# Reading a minibinder interface on a viral DUF7352 protein

The starting design was a 91-residue minibinder that laid two helices across the loops and strands of its target, a viral DUF7352 domain-containing protein. Every structure and outcome described here was computed, and none has been tested in the lab.

Target sequence: MKTIHRFPLRFIGDTELDLPKSAQVLSLTLHPNGQSMLYCVVDEGDTNKRKVTVRGIMTGEGFELEELGRVPFFLGTLNSLDGFVSHFFITEDTKFHIKRIDHV

Starting binder sequence: GLKVEKVILEVSLKNGEILKAKYNKEAKQLVQSILALIRYVIRRSKRNGEDLEELFKRGFKTIEYQNPEINIDFKLEGDKVIVFVTNKEKQ

Computed backbone of the complex, before any changes:
């Protein structure tokens, strides 16, 4: 059985997540409380974890392309409540390559 | 939650260079977020003519939403911004 979990992200810089191994990326959105959230589809009761690093990079912020890995895994763009814009990428997946849920 | 031990950062408003950075290792990622914001605000203010102090207030508020256990204070002194981060205390 599948369910949807959410994982808060830092709007700027790195967030290290312990995701269920079954996790597949669903969406990225701003929660009404102002927090950046990554939503994943997961197997219900999955207790196996893997480490995933998500980086938020603001429009106009400098960075080196290799910091995002060989091929950038782009999650989406969020606007903060206070007029800032960040673009989110997976930069590290320690055991398994994470996938999007509905790629057709 | 996130524990900070009296984080102090000083950054040049001329070029975004770090003049001083004191922080505990648990605050490393938070400090990186703050430094990125500071550099971004400096560039945005210069490019668009927006008020520097107002942008810092809004930017640090954005970071506080993501880290509700902390409080970020700053002051502008000449050609630098000084940032202080502490844990919130309840009344």
């Amino acid at each position: 059985m599948k369910t949807i979990h959410r994982f808060p992200l830092r709007f700027i810089g790195d967030t290290e997540l312990d995701l269920p191994k079954s996790a597949q990326v669903l969406s990225l959105t701003l929660h009404p409380n102002g927090q950046s959230m990554l939503y994943c589809v997961v197997d219900e009761g999955d207790t196996n974890k893997r480490k995933v690093t998500v980086r938020g990079i603001m429009t106009g912020e400098g960075f080196e392309l290799e910091e995002l890995g060989r091929v950038p895994f782009f999650l989406g763009t969020l606007n903060s409540l206070d007029g800032f814009v960040s673009h989110f990428f997976i930069t590290e997946d320690t055991k398994f390559h994470i996938k999007r849920i509905d790629h057709v | 939650g996130l524990k900070v031990e009296k984080v102090i950062l000083e950054v040049s408003l001329k070029n975004g260079e770090i003049l001083k950075a004191k922080y505990n290792k648990e605050a490393k990622q938070l400090v990186q977020s703050i430094l990125a914001l500071i550099r971004y605000v400096i560039r945005r203010s210069k490019r668009n003519g927006e008020d520097l102090e107002e942008l810092f207030k809004r930017g640090f508020k954005t970071i506080e939403y993501q880290n509700p256990e902390i409080n970020i204070d700053f002051k502008l002194e000449g050609d630098k911004v000084i940032v202080f981060v502490t844990n919130k205390e309840k009344q």

The binder's first helix ran from target Arg10 and Ile12 to a hydrophobic patch at target Met58 and Phe84. Its second helix lay against target Phe11, Gln35 and Ser36, and along the target's stretch from Ser80 to Phe84. Each candidate was made by substituting binder residues in the baseline, meaning the best design up to that point, and was compared with it.

## The flanks of the first helix

The first candidate changed Arg44 to Thr, replacing an arginine that hydrogen-bonded to the backbone of target Gly83. This was predicted to be harmless, though no improvement, and Arg44 stayed. The short threonine made no lasting contact with the target, which suggests that the bond was dispensable in this setting.

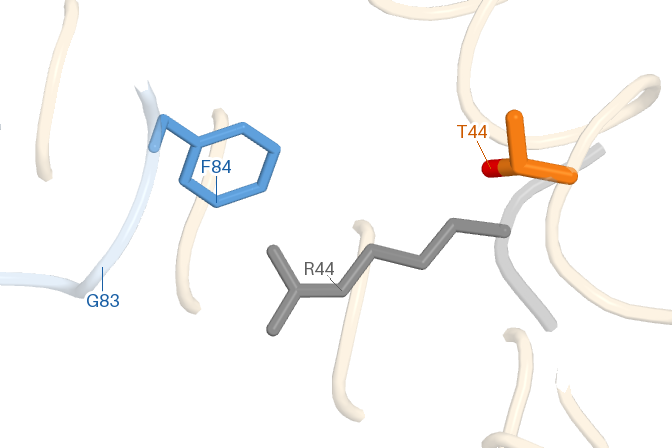
Arg44 to Thr, with the old side chain in gray, the new one in orange, and target Gly83 and Phe84 in blue. In every panel, a dashed line is a polar contact in that particular model; the text follows the consensus of the predictions, so the two can differ.

Gln29 to Tyr replaced a glutamine that rested against target Arg10 and hydrogen-bonded to it. Predicted binding was about the same, so the baseline stood. The tyrosine spread over target Arg10, Asp14 and Glu16 and bonded to Glu16 instead, apparently an even trade.

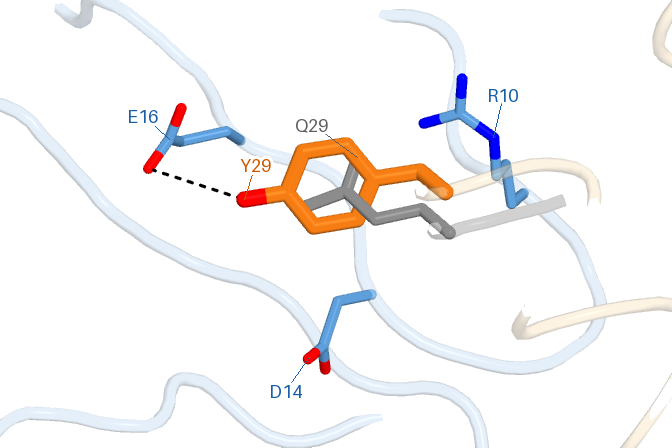
Gln29 to Tyr beside target Arg10, Asp14 and Glu16.

## The second helix at target Ser80 and Asp82

Binder Lys61 leaned on target Asp82, and the next candidate changed Lys61 to Arg. The substitution was predicted to boost binding and entered the baseline. Arg61 formed a salt bridge with that aspartate, probably because its longer reach and broad guanidinium group met the carboxylate more easily than the lysine's amine had.

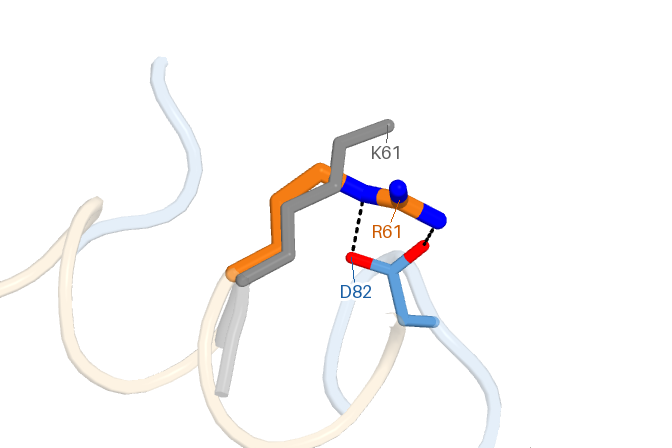
Lys61 to Arg next to target Asp82.

Thr62 to Ser removed a methyl group from a residue that sat against target Phe11 and Ser80 and hydrogen-bonded to the latter. It was predicted to be harmful and was dropped. Serine kept the bond but lost the packing, and binder Gln66 lost its bond to the backbone of target Ser36. The methyl likely helped seat the helix.

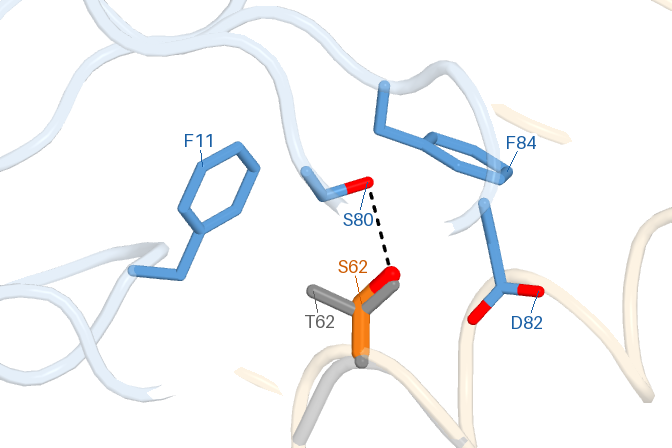
Thr62 to Ser among target Phe11, Ser80, Asp82 and Phe84.

## Along the first helix and its neighbors

Leu37 to Glu put a charge where the baseline's leucine nestled against target Ile12 and Met58. This was predicted to diminish binding sharply, and leucine was retained. The binder could no longer be placed reliably on the target. A plausible cause is the cost of stripping water from a carboxylate to bury it among nonpolar side chains.

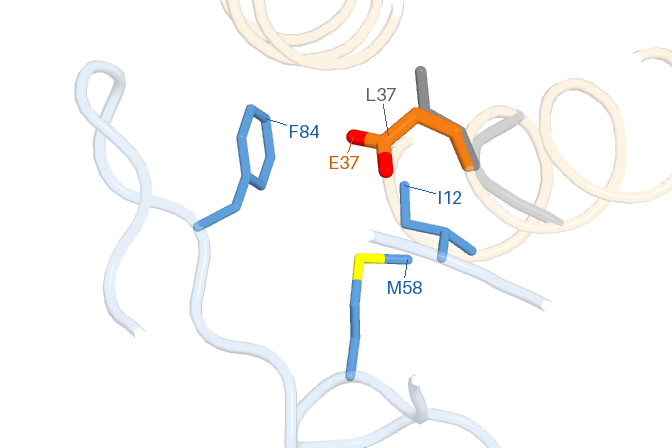
Leu37 to Glu, overlaid on the earlier design's pose, with target Ile12, Met58 and Phe84.

Gln29 to Tyr came up again, now in the baseline carrying Arg61, where the glutamine still bonded to target Arg10. The prediction was again neutral, and the substitution was not kept. Tyrosine covered target Arg10, Asp14 and Glu16 and bonded to Glu16 as before. Binder Gln66 meanwhile gained a bond to the backbone of target Leu9 but gave up its bond to Gly34 and some of its contact with Ser36. Touching more of the target at position 29 brought no evident advantage.

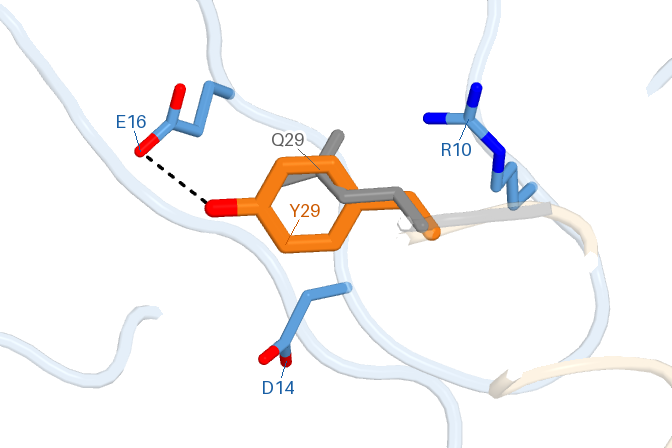
Gln29 to Tyr with target Arg10, Asp14 and Glu16.

Arg47 to Val altered a position with no persistent target contact. It was predicted to be harmless but offered no gain, leaving the baseline as it was. Valine also stayed clear of the target, the likely reason so little changed. Elsewhere, binder Gln29 settled against target Arg10 and binder Gln66 eased off target Ser36.

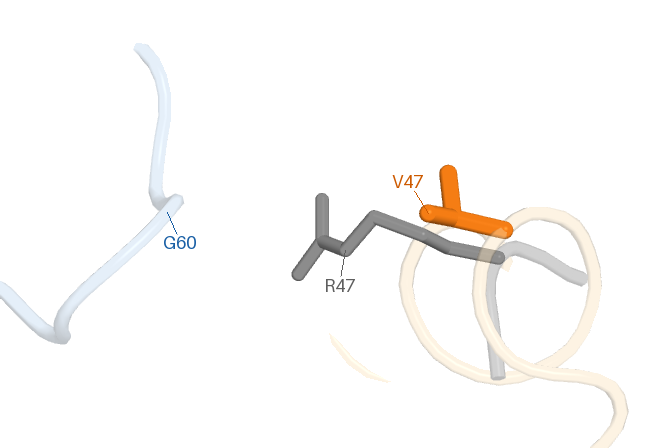
Arg47 to Val, shown with target Gly60.

One candidate combined Arg44 to Leu with Arg58 to Phe on the neighboring helix. The arginines had bonded to the backbones of target Gly83 and Asp82, respectively, and Arg58 also lay against target Asp82 and Phe84. The pair was predicted to be very harmful and was discarded. No dependable binding arrangement emerged. Neither new side chain can donate a hydrogen bond, which may have left this turn of the target unsecured. The earlier tolerance of Thr44 casts suspicion on position 58, but neither substitution was tested alone.

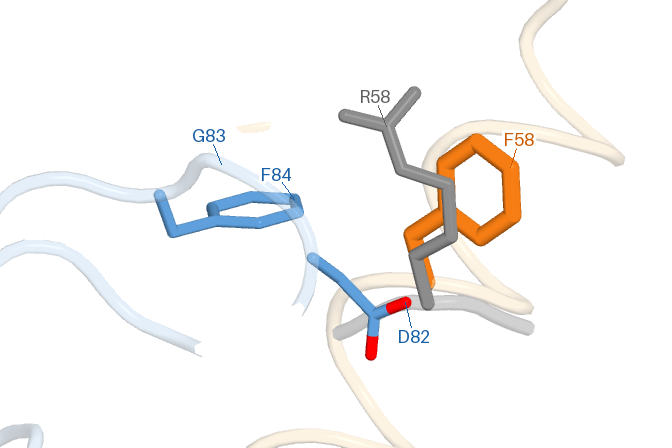
Arg58 to Phe near target Asp82, Gly83 and Phe84.

Gln29 to Trp exchanged the glutamine bonded to target Arg10 for an indole ring. Binding was predicted to diminish, so glutamine remained. Tryptophan covered target Arg10, Asp14 and Glu16 without tyrosine's bond to Glu16, and binder Gln66 no longer rested on target Ser36. So much largely nonpolar bulk may have suited this charged patch poorly.

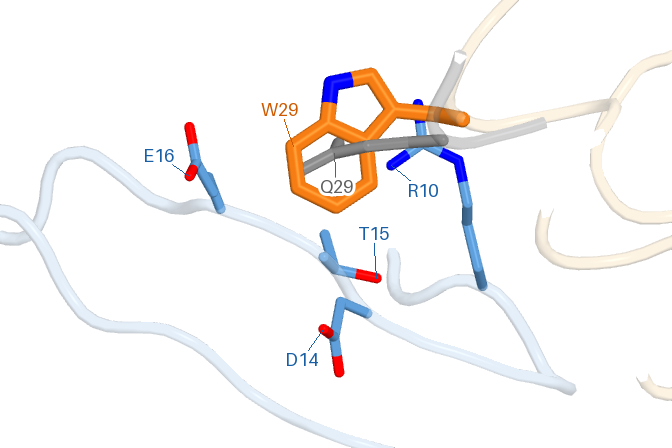
Gln29 to Trp beside target Arg10, Asp14, Thr15 and Glu16.

Binder Ala36 only grazed target Ile12 and Glu61. Changing Ala36 to Gly was predicted to be harmful, and alanine stayed. Glycine merely brushed target Met58, so the contacts explain little. Its flexible backbone may have made the helix less stable.

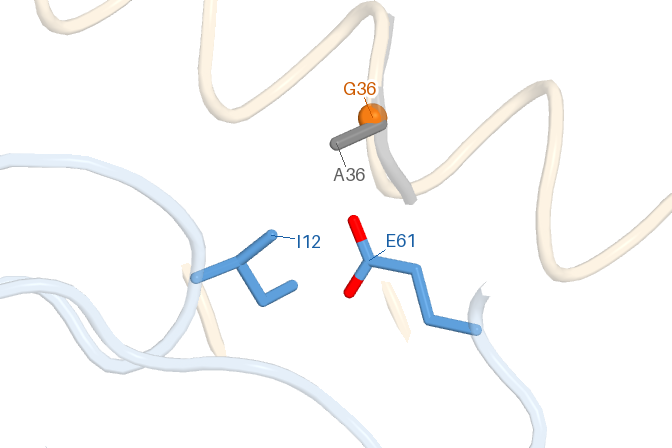
Ala36 to Gly with target Ile12 and Glu61.

## Around target Gly34 and Gln35

Tyr65 to Asn replaced a ring that lay across target Gly34 and Leu81. The candidate was predicted to diminish binding and was set aside. Asparagine reached Gly34 but not Leu81. That lost hydrophobic contact seems to have outweighed new hydrogen bonds from binder Tyr40 to the backbone of target Thr59, and from the backbone of binder Gln66 to target Gln35.

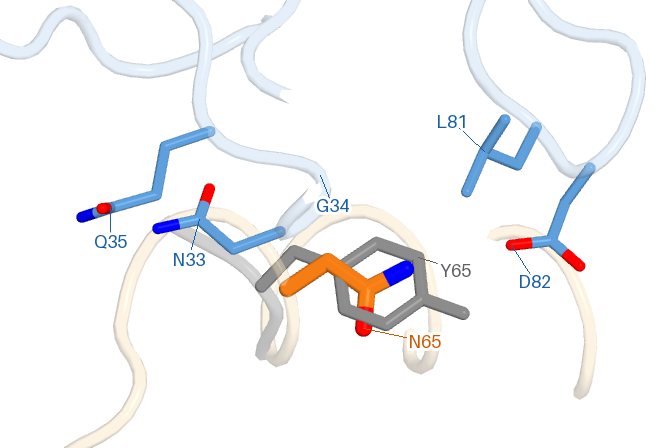
Tyr65 to Asn among target Asn33, Gly34, Gln35, Leu81 and Asp82.

In the loop after the second helix, Pro68 to Leu changed a residue that just skimmed target Gln35. It was predicted to be severely harmful, and proline was kept. The variant found no trustworthy position on the target. So light a contact hardly accounts for this, and the rigid proline may instead have held the loop in shape.

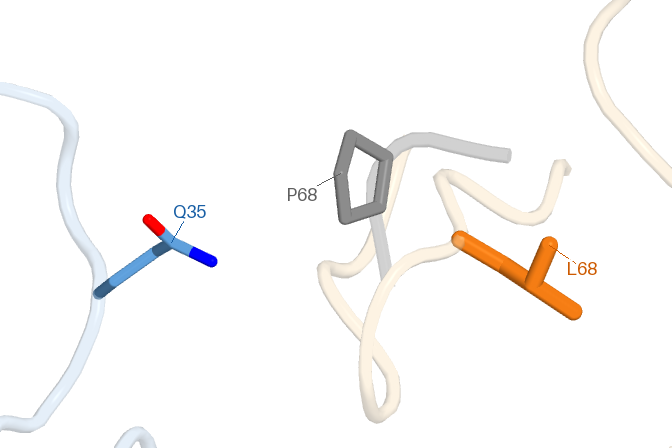
Pro68 to Leu, overlaid on the earlier design's pose, with target Gln35.

Next came Gln66 to Leu. The glutamine touched target Arg10, Gln35 and Ser36, and hydrogen-bonded to the backbones of Gly34 and Ser36 and to the Ser36 side chain. Predicted binding diminished greatly, and the substitution was rejected. The binder's placement became uncertain, probably because leucine, though similar in size, cannot donate and accept hydrogen bonds as an amide does.

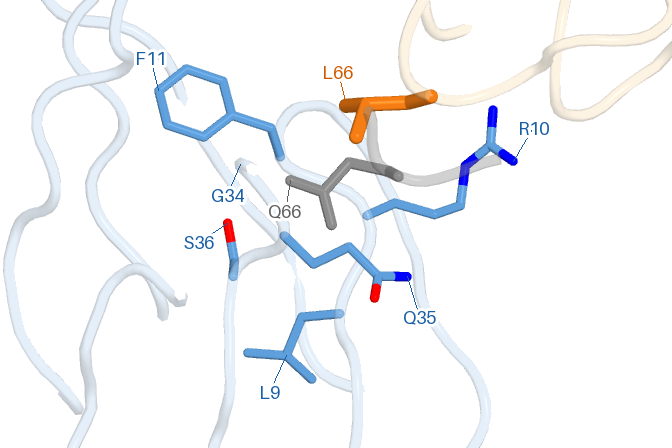
Gln66 to Leu among target Leu9, Arg10, Phe11, Gly34, Gln35 and Ser36.

## The surface around target Phe84

Tyr40 to His changed the ring resting on target Met58 and Phe84. This was predicted to be helpful, and His40 joined Arg61 in the baseline. Histidine preserved that packing and added a hydrogen bond to the backbone of target Thr59. Its compact ring likely covered the hydrophobic patch while presenting a nitrogen to the polar rim.

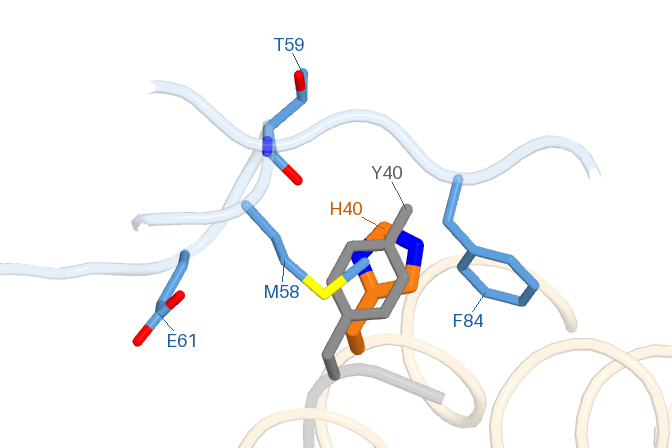
Tyr40 to His with target Met58, Thr59, Glu61 and Phe84.

Another candidate paired Arg58 to Lys with Tyr65 to Phe. In this baseline, binder Arg58 lay on target Asp82 and Phe84, binder Tyr65 lay on target Gly34 and Leu81, and both hydrogen-bonded to Asp82, the arginine to its backbone. Together the substitutions were predicted to diminish binding, and neither was kept. Both new residues retained the packing but lost those bonds, a likely cost that cannot be divided between them. Binder Leu37 also left target Met58, while binder Ile18 and Gln32 picked up contacts with target Ile101 and Ile98, respectively.

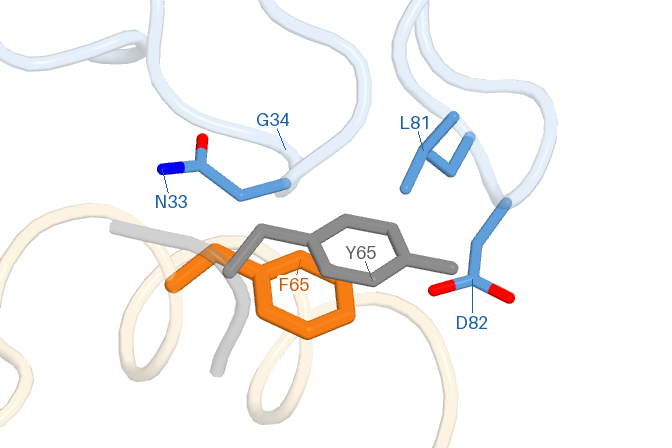
Tyr65 to Phe beside target Asn33, Gly34, Leu81 and Asp82.

His40 to Phe replaced the histidine that touched target Met58 and Phe84 and bonded to the Thr59 backbone. It was predicted to be strongly harmful, so histidine stayed. Phenylalanine kept the packing without the bond. Binder Leu37 and Val41 also lost touch with target Phe84, and binder Arg44 lost its bond to target Gly83. Since both tyrosine and histidine carry a polar group, having one on this ring may have helped position the helix.

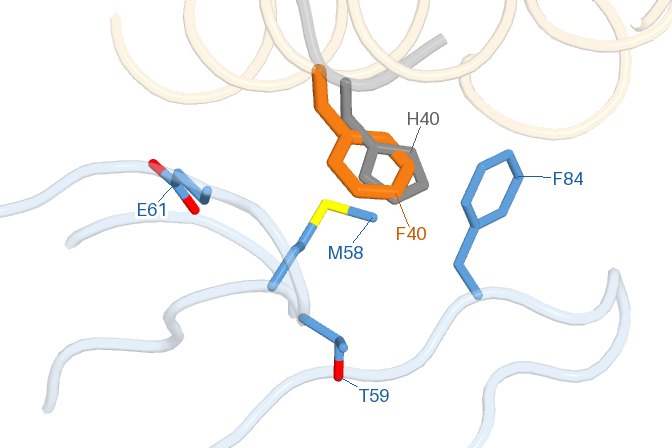
His40 to Phe with target Met58, Thr59, Glu61 and Phe84.

## The target loop at Arg10 and Ile12

Gln29 to Pro arrived together with Ala36 to Leu. The glutamine had touched and hydrogen-bonded to target Arg10, while the alanine had only glancing contact with target Ile12 and Glu61. The combination was predicted to boost binding and became the baseline. Pro29 still rested on Arg10, without the bond, and Leu36 pressed against Ile12. Target Glu61 gained packing and a hydrogen bond from binder His40, plus a salt bridge with binder Arg43. Leucine may have filled spare room beside Ile12, and proline may have stiffened the local backbone, but neither can be credited alone.

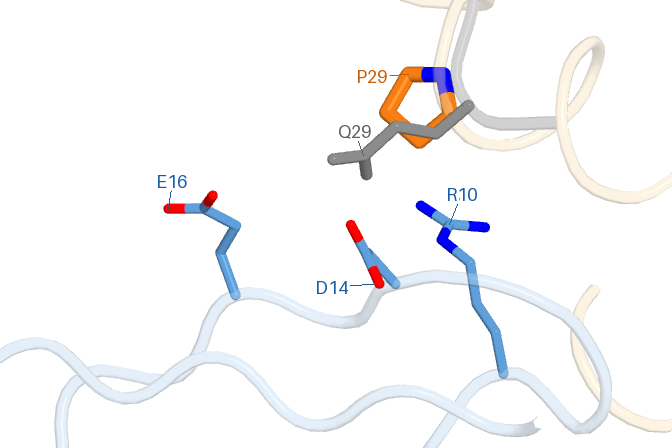
Gln29 to Pro beside target Arg10, Asp14 and Glu16.

## The interface as a whole

That candidate was the best overall, carrying Gln29 to Pro, Ala36 to Leu, Tyr40 to His and Lys61 to Arg. It was predicted to bind far better than the starting design, with a confidently modelled interface.

Final binder sequence: GLKVEKVILEVSLKNGEILKAKYNKEAKPLVQSILLLIRHVIRRSKRNGEDLEELFKRGFRTIEYQNPEINIDFKLEGDKVIVFVTNKEKQ

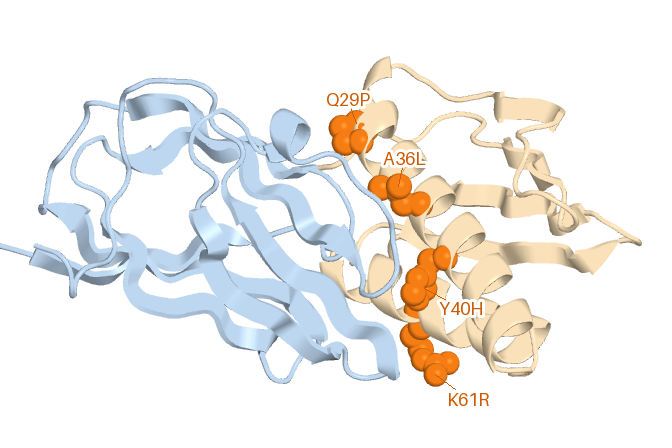
The whole final complex, with the target in pale blue, the binder in pale orange, and side chains that differ from the start as orange spheres.

The predictions favored a hydrophobic center ringed by well-placed polar groups. On the binder's first helix, that meant leucine at 37 against target Ile12 and Phe84, and a ring capable of hydrogen bonding at 40, with histidine the best tried. Leucine at 36 and proline at 29 were favored as a pair. On the second helix, the preferences were arginine at 61 for target Asp82, threonine at 62 for target Phe11 and Ser80, and glutamine at 66 for target Gly34 and Ser36. Binder Arg58 and Tyr65 supplied both packing and hydrogen bonds around target Asp82.

Binder positions 44 and 47 each tolerated a smaller residue. The predictions argued against a negative charge at 37, glycine at 36, tryptophan at 29, shorter side chains at 62 or 65, and leucine in place of Pro68. They also disfavored trading a hydrogen-bonding side chain at 40 or 66 for a nonpolar one, even of similar size.